# Side-chain swaps in a minibinder against an Arachis ADP-ribosyl cyclase

The target is an ADP-ribosyl cyclase/cyclic ADP-ribose hydrolase from Arachis, the peanut genus, and the sequence used here may be one domain of it.

Target sequence: MASLSSLSVVSESKYDIFVSFRGVDTRRGFLSHLIKALNQKQIEIYVDYKLREGTQISHSLLTAIEESEISLIIFSQDYASSKWCLDELVKIMKCRKEKGQTAIPIFYDVDPSCVRHQRGSYVDALSGHRKTSSAAQLLMLKEALNEAANLSGLHSSNFGSDAALIDEIVKRVLQRLNEKCQGDLQGLVGMYEPITELESLLCKE

The site combines helices that expose nonpolar side chains, a strip of glutamates, and a polar patch formed by loops and a strand. Facing it is a 79-residue minibinder with three helices.

Starting binder: SMLARVIKEYFPEEGLIVFLGERQLERLKAKHRELIKEGKTKEAKEVEKKIKKKEKEVEKDAKELIKKGRDKILELASQ

Computed backbone of the complex, before any changes:
Amino acid sequence: MASLSSLSVVSESKYDIFVSFRGVDTRRGFLSHLIKALNQKQIEIYVDYKLREGTQISHSLLTAIEESEISLIIFSQDYASSKWCLDELVKIMKCRKEKGQTAIPIFYDVDPSCVRHQRGSYVDALSGHRKTSSAAQLLMLKEALNEAANLSGLHSSNFGSDAALIDEIVKRVLQRLNEKCQGDLQGLVGMYEPITELESLLCKE
Amino acid sequence: SMLARVIKEYFPEEGLIVFLGERQLERLKAKHRELIKEGKTKEAKEVEKKIKKKEKEVEKDAKELIKKGRDKILELASQ
């Protein structure tokens, strides 16, 4: 009988999506609804609720970024105030360049130009990081923000509601996963079709 | 097969979702094997419950998709 590996369902990645976000801006509303919508489509998500207690981005978090098919980057008002979010962003952009991973920026009530050019709350946040970062590190953070803001993404202001934005995020994710997925529908049909035929015959009256 | 072609043409999102569910199941099974190998019995039992739940969910979704495909074939044949 065919194994799951013969259906091309075996993946080297452990997650379909890694989500980079600032909890204070998103957790109690937008993020929770987004996660629910993605899970309903059988999309496996890494969301780091437990690692906020550390002072440094952990090895396990960096590994999760590497082992995800797609990174969603939720740029919000206070995203750049978190050095950990910015360190995640640098890693995401590195994985995109070196491993060809997909990154999708979501501008949640933030103007993309503010992210691209580090204005408003983003310039203030980077100024705050000067106490703990070298000039080279700050340049790396600025370059990551600029590069991410130049990617094809979604802007919340183009949608009438969070629900509409979430629907489009899910659609975009499914499209990108479909491009990466090499599953064989013929094999999937072969696995399940005999079961449904037998069940149909047994249920006849 | 005709059924697979009809599903790909008319229900591509549903087909992808079943495939992603199968991928989640394979990842859970791999995690379970590693936990058993490491002797982490409590964690392995938690994952086994997830495997059983996911198996039922994927099977249900796959059966519904195949039914949709068969119904579509009958509809097309009646034109």

The binder's first helix rests against target L185, Q186 and V189. Its second runs past target L174, C181 and Q42 to the polar patch around D16 and E44, and its third follows target Y192, E193, E197 and E199.

All structures and binding outcomes here come from computation, not measurement. Each mutant is built from and compared with the current lead, which at first is the starting binder.

## F19T

F19T is predicted to leave binding about the same. On the binder's second helix, F19 spans target S8, V9, C181 and G183, whereas the small, polar threonine only grazes G183, D184 and L188. The ring therefore seems to contribute less than its contacts suggest. The swap is not kept.

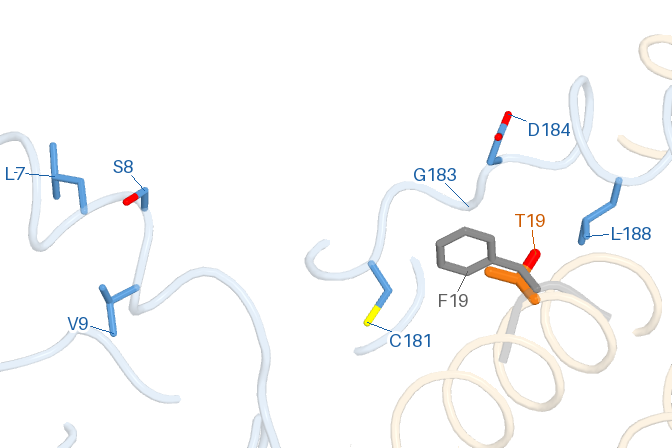
F19T, with the old side chain in gray, the new one in orange, and target residues including V9, C181 and L188 in blue. In every panel, a dashed line is a polar contact in that particular model; a bond that most other predictions lack is treated as absent in the text.

## K29M+K63Y+I66S

Together, K29M+K63Y+I66S are predicted to weaken binding greatly. In the current lead, K63 forms a salt bridge with target E199, I66 lies against target Y192 and E193, and K29 has no consistent partner. The mutant cannot be placed reliably and is dropped. Losing a charge pair along with nonpolar cover may be responsible, but no single swap can be blamed.

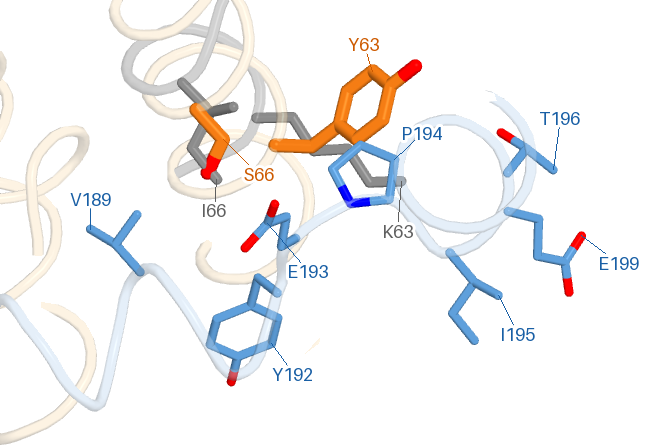
I66S and K63Y near target Y192, E193, T196 and E199.

## I66M

With I66M, predicted binding hardly changes. This third-helix side chain moves from target Y192 and E193 to V189, while binder K63 loses its contacts with target T196 and E199. Binder E59 also moves clear of the like-charged target E199, which may offset those losses. The current lead keeps isoleucine.

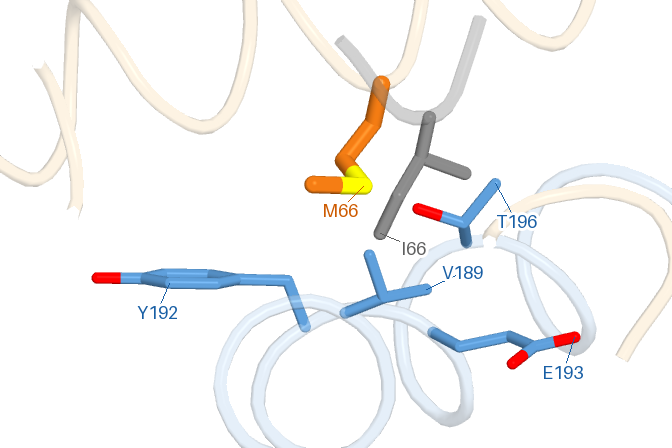
I66M among target V189, Y192, E193 and T196.

## R27L+E57A+I66Y

The mutant R27L+E57A+I66Y is predicted to weaken binding sharply and is set aside. R27, on the binder's second helix, forms salt bridges with target D16 and E44, hydrogen bonds to S13, and lies along K14 and Y15. A leucine side chain offers neither charge nor hydrogen bonding. Binder E57 only brushes target Q42, but tyrosine at 66 adds bulk where isoleucine met target Y192. With no trustworthy model of the complex, the cause stays open.

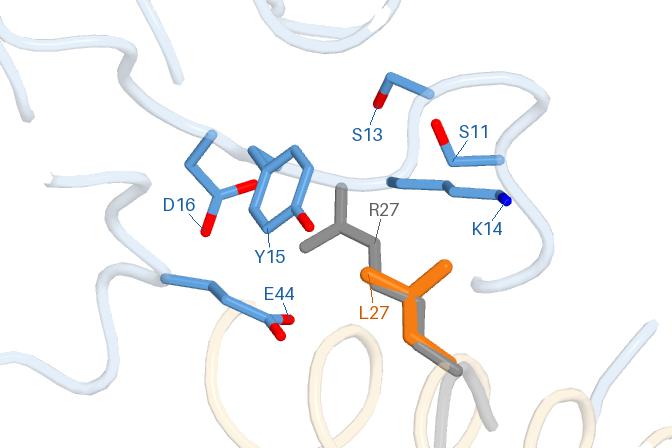
R27L laid onto the earlier design's pose, beside target S13, D16 and E44.

## E13M+R27H+R70H

Combining E13M+R27H+R70H is predicted to weaken binding. Binder M13 gives up a salt bridge to target K41, though it touches L174 and N178. H27 reduces the arginine's network to a hydrogen bond with target E44. On the third helix, R70 engaged target E193, T196 and E197, but H70 bonds only to E193. Binder L20, R23 and K63 lose contacts too. The lost charge pairing is a plausible cause, and the current lead stands.

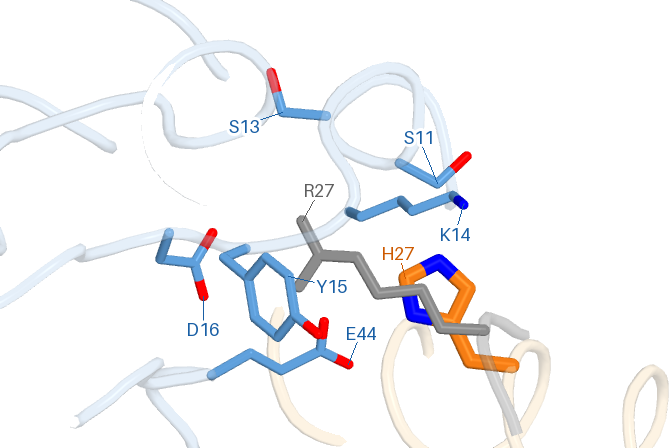
R27H with target S13, K14, Y15, D16 and E44.

## F19M+R27E+E59M

F19M+R27E+E59M is predicted to weaken binding severely, and is discarded. The methionines replace the ring near target C181 and an acid beside target Y192. Glutamate at binder position 27 puts a negative charge where arginine paired with target D16 and E44. Repulsion there is a reasonable guess, although the mutant's placement is too uncertain to show it.

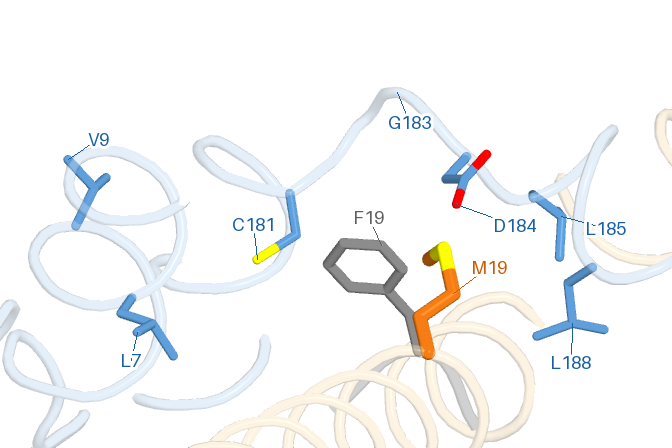
F19M near target V9, C181, D184 and L188.

## R27M

On its own, R27M is predicted to weaken binding greatly. No dependable bound arrangement emerges, and this time one swap accounts for the loss. Methionine is long and flexible but cannot reproduce the salt bridges to target D16 and E44 or the hydrogen bonding to S13. The polar patch appears to need arginine's charged tip, so R27 stays.

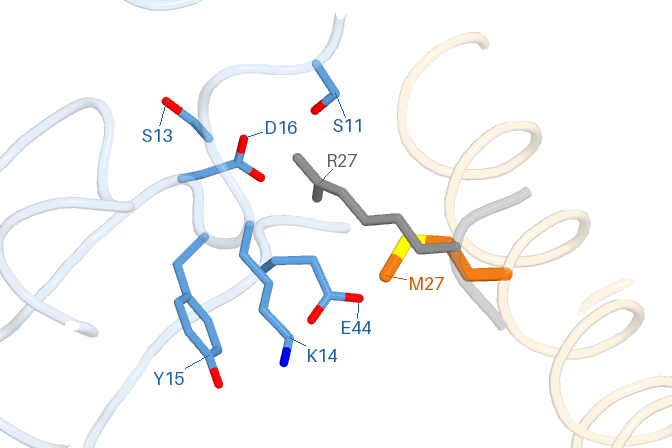
R27M beside target S13, Y15, D16 and E44.

## E59K

Reversing a charge with E59K leaves predicted binding essentially unchanged. E59, on the binder's third helix, leans on target Y192 and sits close to the negative E199. Lysine turns that pairing into a salt bridge but loses the Y192 contact. The effects may cancel, or water may screen the charges enough that they matter little. The swap is not adopted.

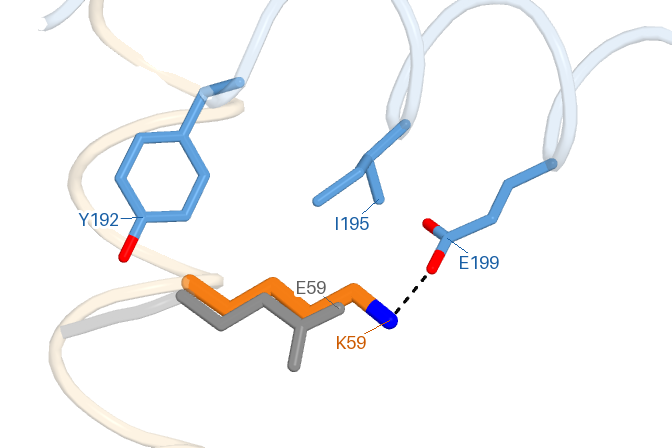
E59K with target Y192, I195 and E199.

## R70K

R70K has little effect on predicted binding. Lysine retains a salt bridge with target E193 but gives up the one with E197, along with hydrogen bonds to T196 and the E193 backbone. Much of this arginine's network thus seems dispensable. With nothing gained, the current lead keeps R70.

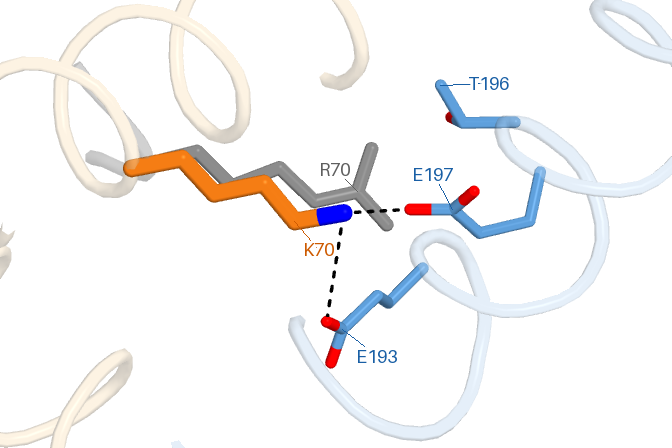
R70K alongside target E193, T196 and E197.

## F19V

F19V is predicted to strengthen binding, and this mutant becomes the current lead. Valine leaves target S8, V9 and G183, keeps C181, and settles against D184 and L185. Elsewhere, binder R70 fits more closely to target E197, binder E59 moves away from target E199, and binder R23 loses its salt bridge to target D16.

Threonine has nearly the same shape yet brought no gain. Shrinking the residue is apparently not enough: this spot seems to favor a side chain that is both compact and nonpolar.

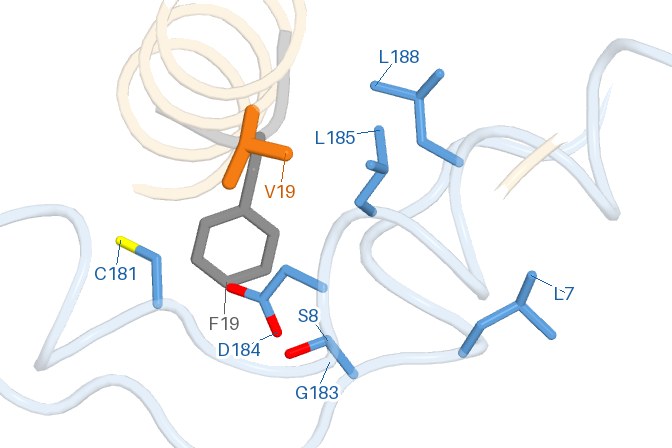
F19V among target S8, C181, D184, L185 and L188.

## R27Q

R27Q is predicted to weaken binding by a wide margin. In the current lead, R27 retains its network and also hydrogen bonds to the backbone of target K14. Glutamine can donate hydrogen bonds but is shorter and neutral, and the mutant finds no convincing position on the target. Polarity alone appears insufficient, and the swap is rejected.

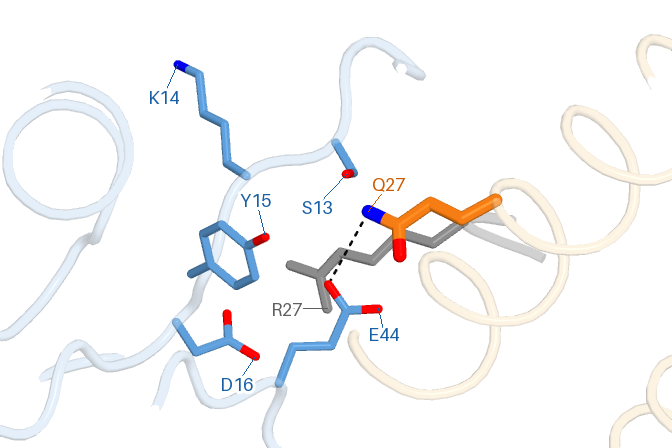
R27Q near target S13, K14, D16 and E44.

## R27K+E34Y+A62M

The swaps R27K+E34Y+A62M are predicted to weaken binding drastically, and none is kept. Lysine preserves the charge facing target D16 and E44 but lacks arginine's broad, flat array of hydrogen bond donors. Methionine may crowd target Y192, which the small binder A62 touches, while binder E34 has no lasting contact to lose. The complex is not modelled reliably, and the combination cannot tell us whether lysine alone would serve.

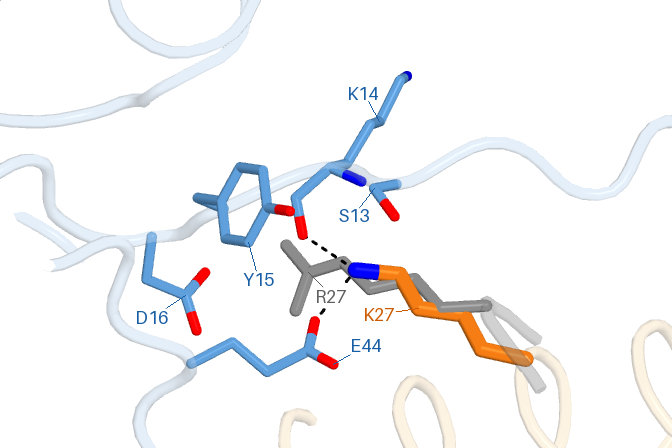
R27K with target S13, Y15, D16 and E44.

## R70H

Predicted binding holds steady with R70H. Histidine touches and hydrogen bonds to target E193, letting go of T196 and E197, while binder E59 drifts back toward target E199. This tolerance suggests that the earlier loss with E13M+R27H+R70H owed more to its other swaps, though that mutant still carried F19. The current lead is unchanged.

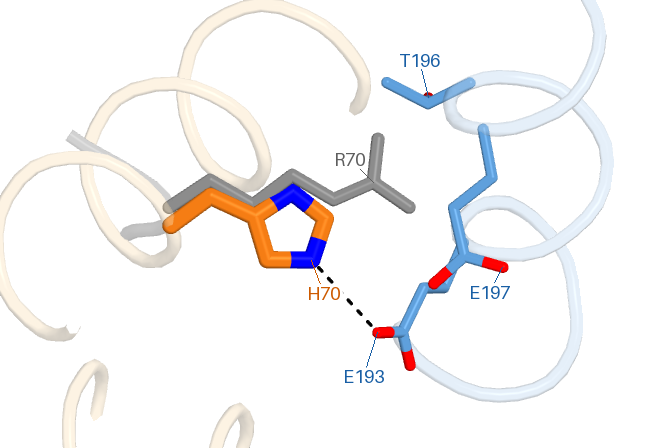
R70H beside target E193, T196 and E197.

## L16K+L20F+K63R

L16K+L20F+K63R is predicted to weaken binding greatly and goes no further. On the binder's second helix, L16 covers target L174, N178 and C181, and L20 meets target Q42 and L177. Lysine may bury a charge and phenylalanine may overfill its space, whereas arginine at 63 could in principle still pair with target E199. These remain inferences, since the mutant's contacts cannot be assigned.

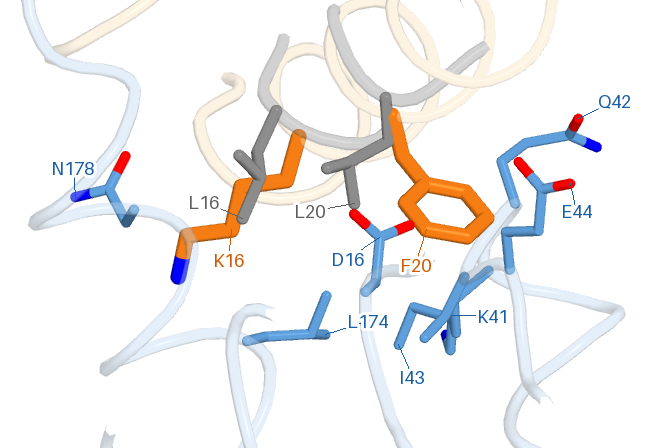
L20F and L16K laid onto the earlier design's pose, near target Q42, L174 and N178.

## I17V

Trimming one carbon with I17V is predicted to strengthen binding. Both side chains touch target K41 and Q42 from the second helix, so the local contacts do not explain the gain. Farther away, binder E22 regains a hydrogen bond to target Y192, binder V58 meets the same ring, and binder R23 recovers its salt bridge to target D16. The smaller residue may let the binder seat itself better. V17 joins V19 in the current lead.

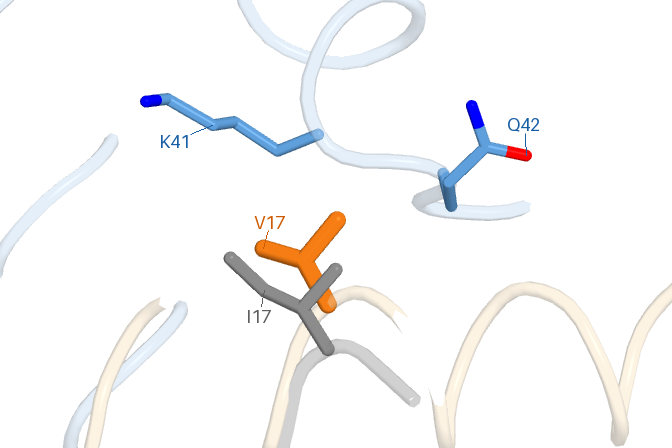
I17V next to target K41 and Q42.

## V18T+Q24M+D61M

Together, V18T+Q24M+D61M are predicted to strengthen binding, and all three enter the current lead. Binder T18 keeps valine's contact with target L188. M24 gives up a hydrogen bond to the backbone of target Q42 but lies across I43 as well as Q42 and E44. On the third helix, M61 reaches target Q42, where aspartate had no regular partner.

Binder E57 also gains a hydrogen bond to target Q42, and binder V19 and E22 now touch target L188. Fuller enclosure of Q42 may explain the improvement, but the credit belongs to the set.

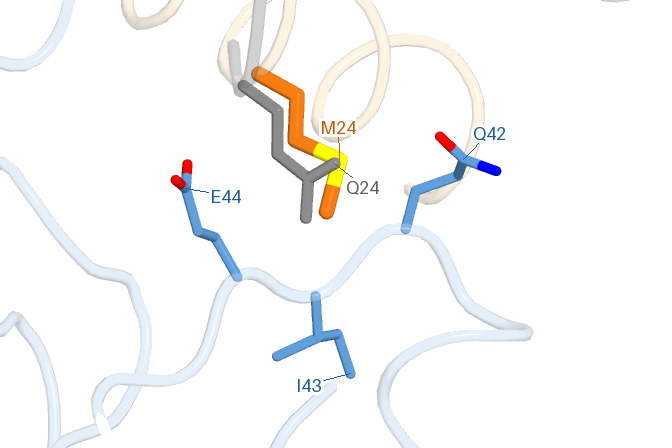
Q24M alongside target Q42, I43 and E44.

## L20S+E22I+I66L

The mutant L20S+E22I+I66L is predicted to weaken binding sharply, so the current lead remains. Serine removes most of the nonpolar bulk facing target Q42 and L177, isoleucine cannot make E22's hydrogen bond to target Y192, and leucine reshapes another contact with that ring. Any of these could contribute, and there is no credible bound structure to help separate them.

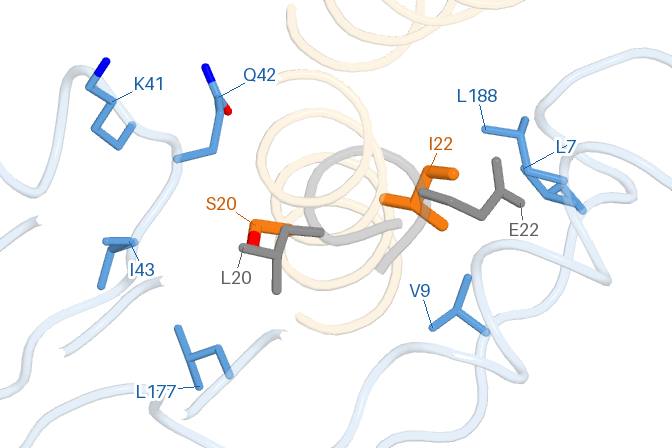
E22I and L20S with target L7, Q42, L177 and L188.

## R27P

R27P is predicted to weaken binding severely and is not carried forward. Proline cannot supply arginine's bonds to target S13, K14, D16 and E44, and the binder's position becomes uncertain. It may also distort the second helix, although methionine and glutamine show that a large loss here does not require a helix breaker.

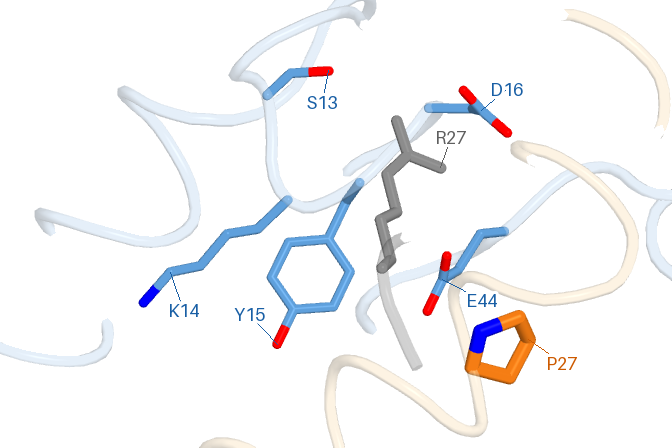
R27P laid onto the earlier design's pose, with target S13, K14, D16 and E44.

## The final design

The best design carries I17V+V18T+F19V+Q24M+D61M and is predicted to bind far more strongly than the starting binder, with a confidently modelled interface.

Final sequence: SMLARVIKEYFPEEGLVTVLGERMLERLKAKHRELIKEGKTKEAKEVEKKIKKKEKEVEKMAKELIKKGRDKILELASQ

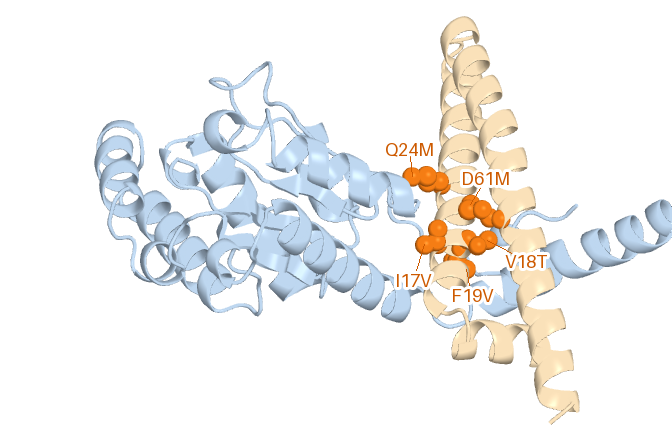
The whole final complex, with the target in pale blue, the binder in pale orange, and side chains that differ from the start as orange spheres.

## What this target wants from a binder

Above all, the predictions favor arginine at binder position 27, where it pairs with target D16 and E44 and hydrogen bonds to the loop at S13 and K14. Every mutant that replaces it fares worse, including the single swaps to methionine, glutamine and proline.

Along the rest of the second helix, they favor compact nonpolar residues at 17 and 19, with valine supported individually at each. Methionines at 24 and 61, around target Q42, are favored as a package with T18. It also looks prudent to keep leucines at 16 and 20, and to keep binder E22, the small A62 and a nonpolar residue at 66 around target Y192, although the losses at these positions all come from combined swaps.

The target's glutamate strip appears more forgiving. Binder position 70 accepts lysine or histidine, and a new salt bridge from position 59 brings no predicted gain. The predictions argue most clearly against disturbing R27, and more tentatively against a charge at 16, a large size change at 20, or added bulk at 62.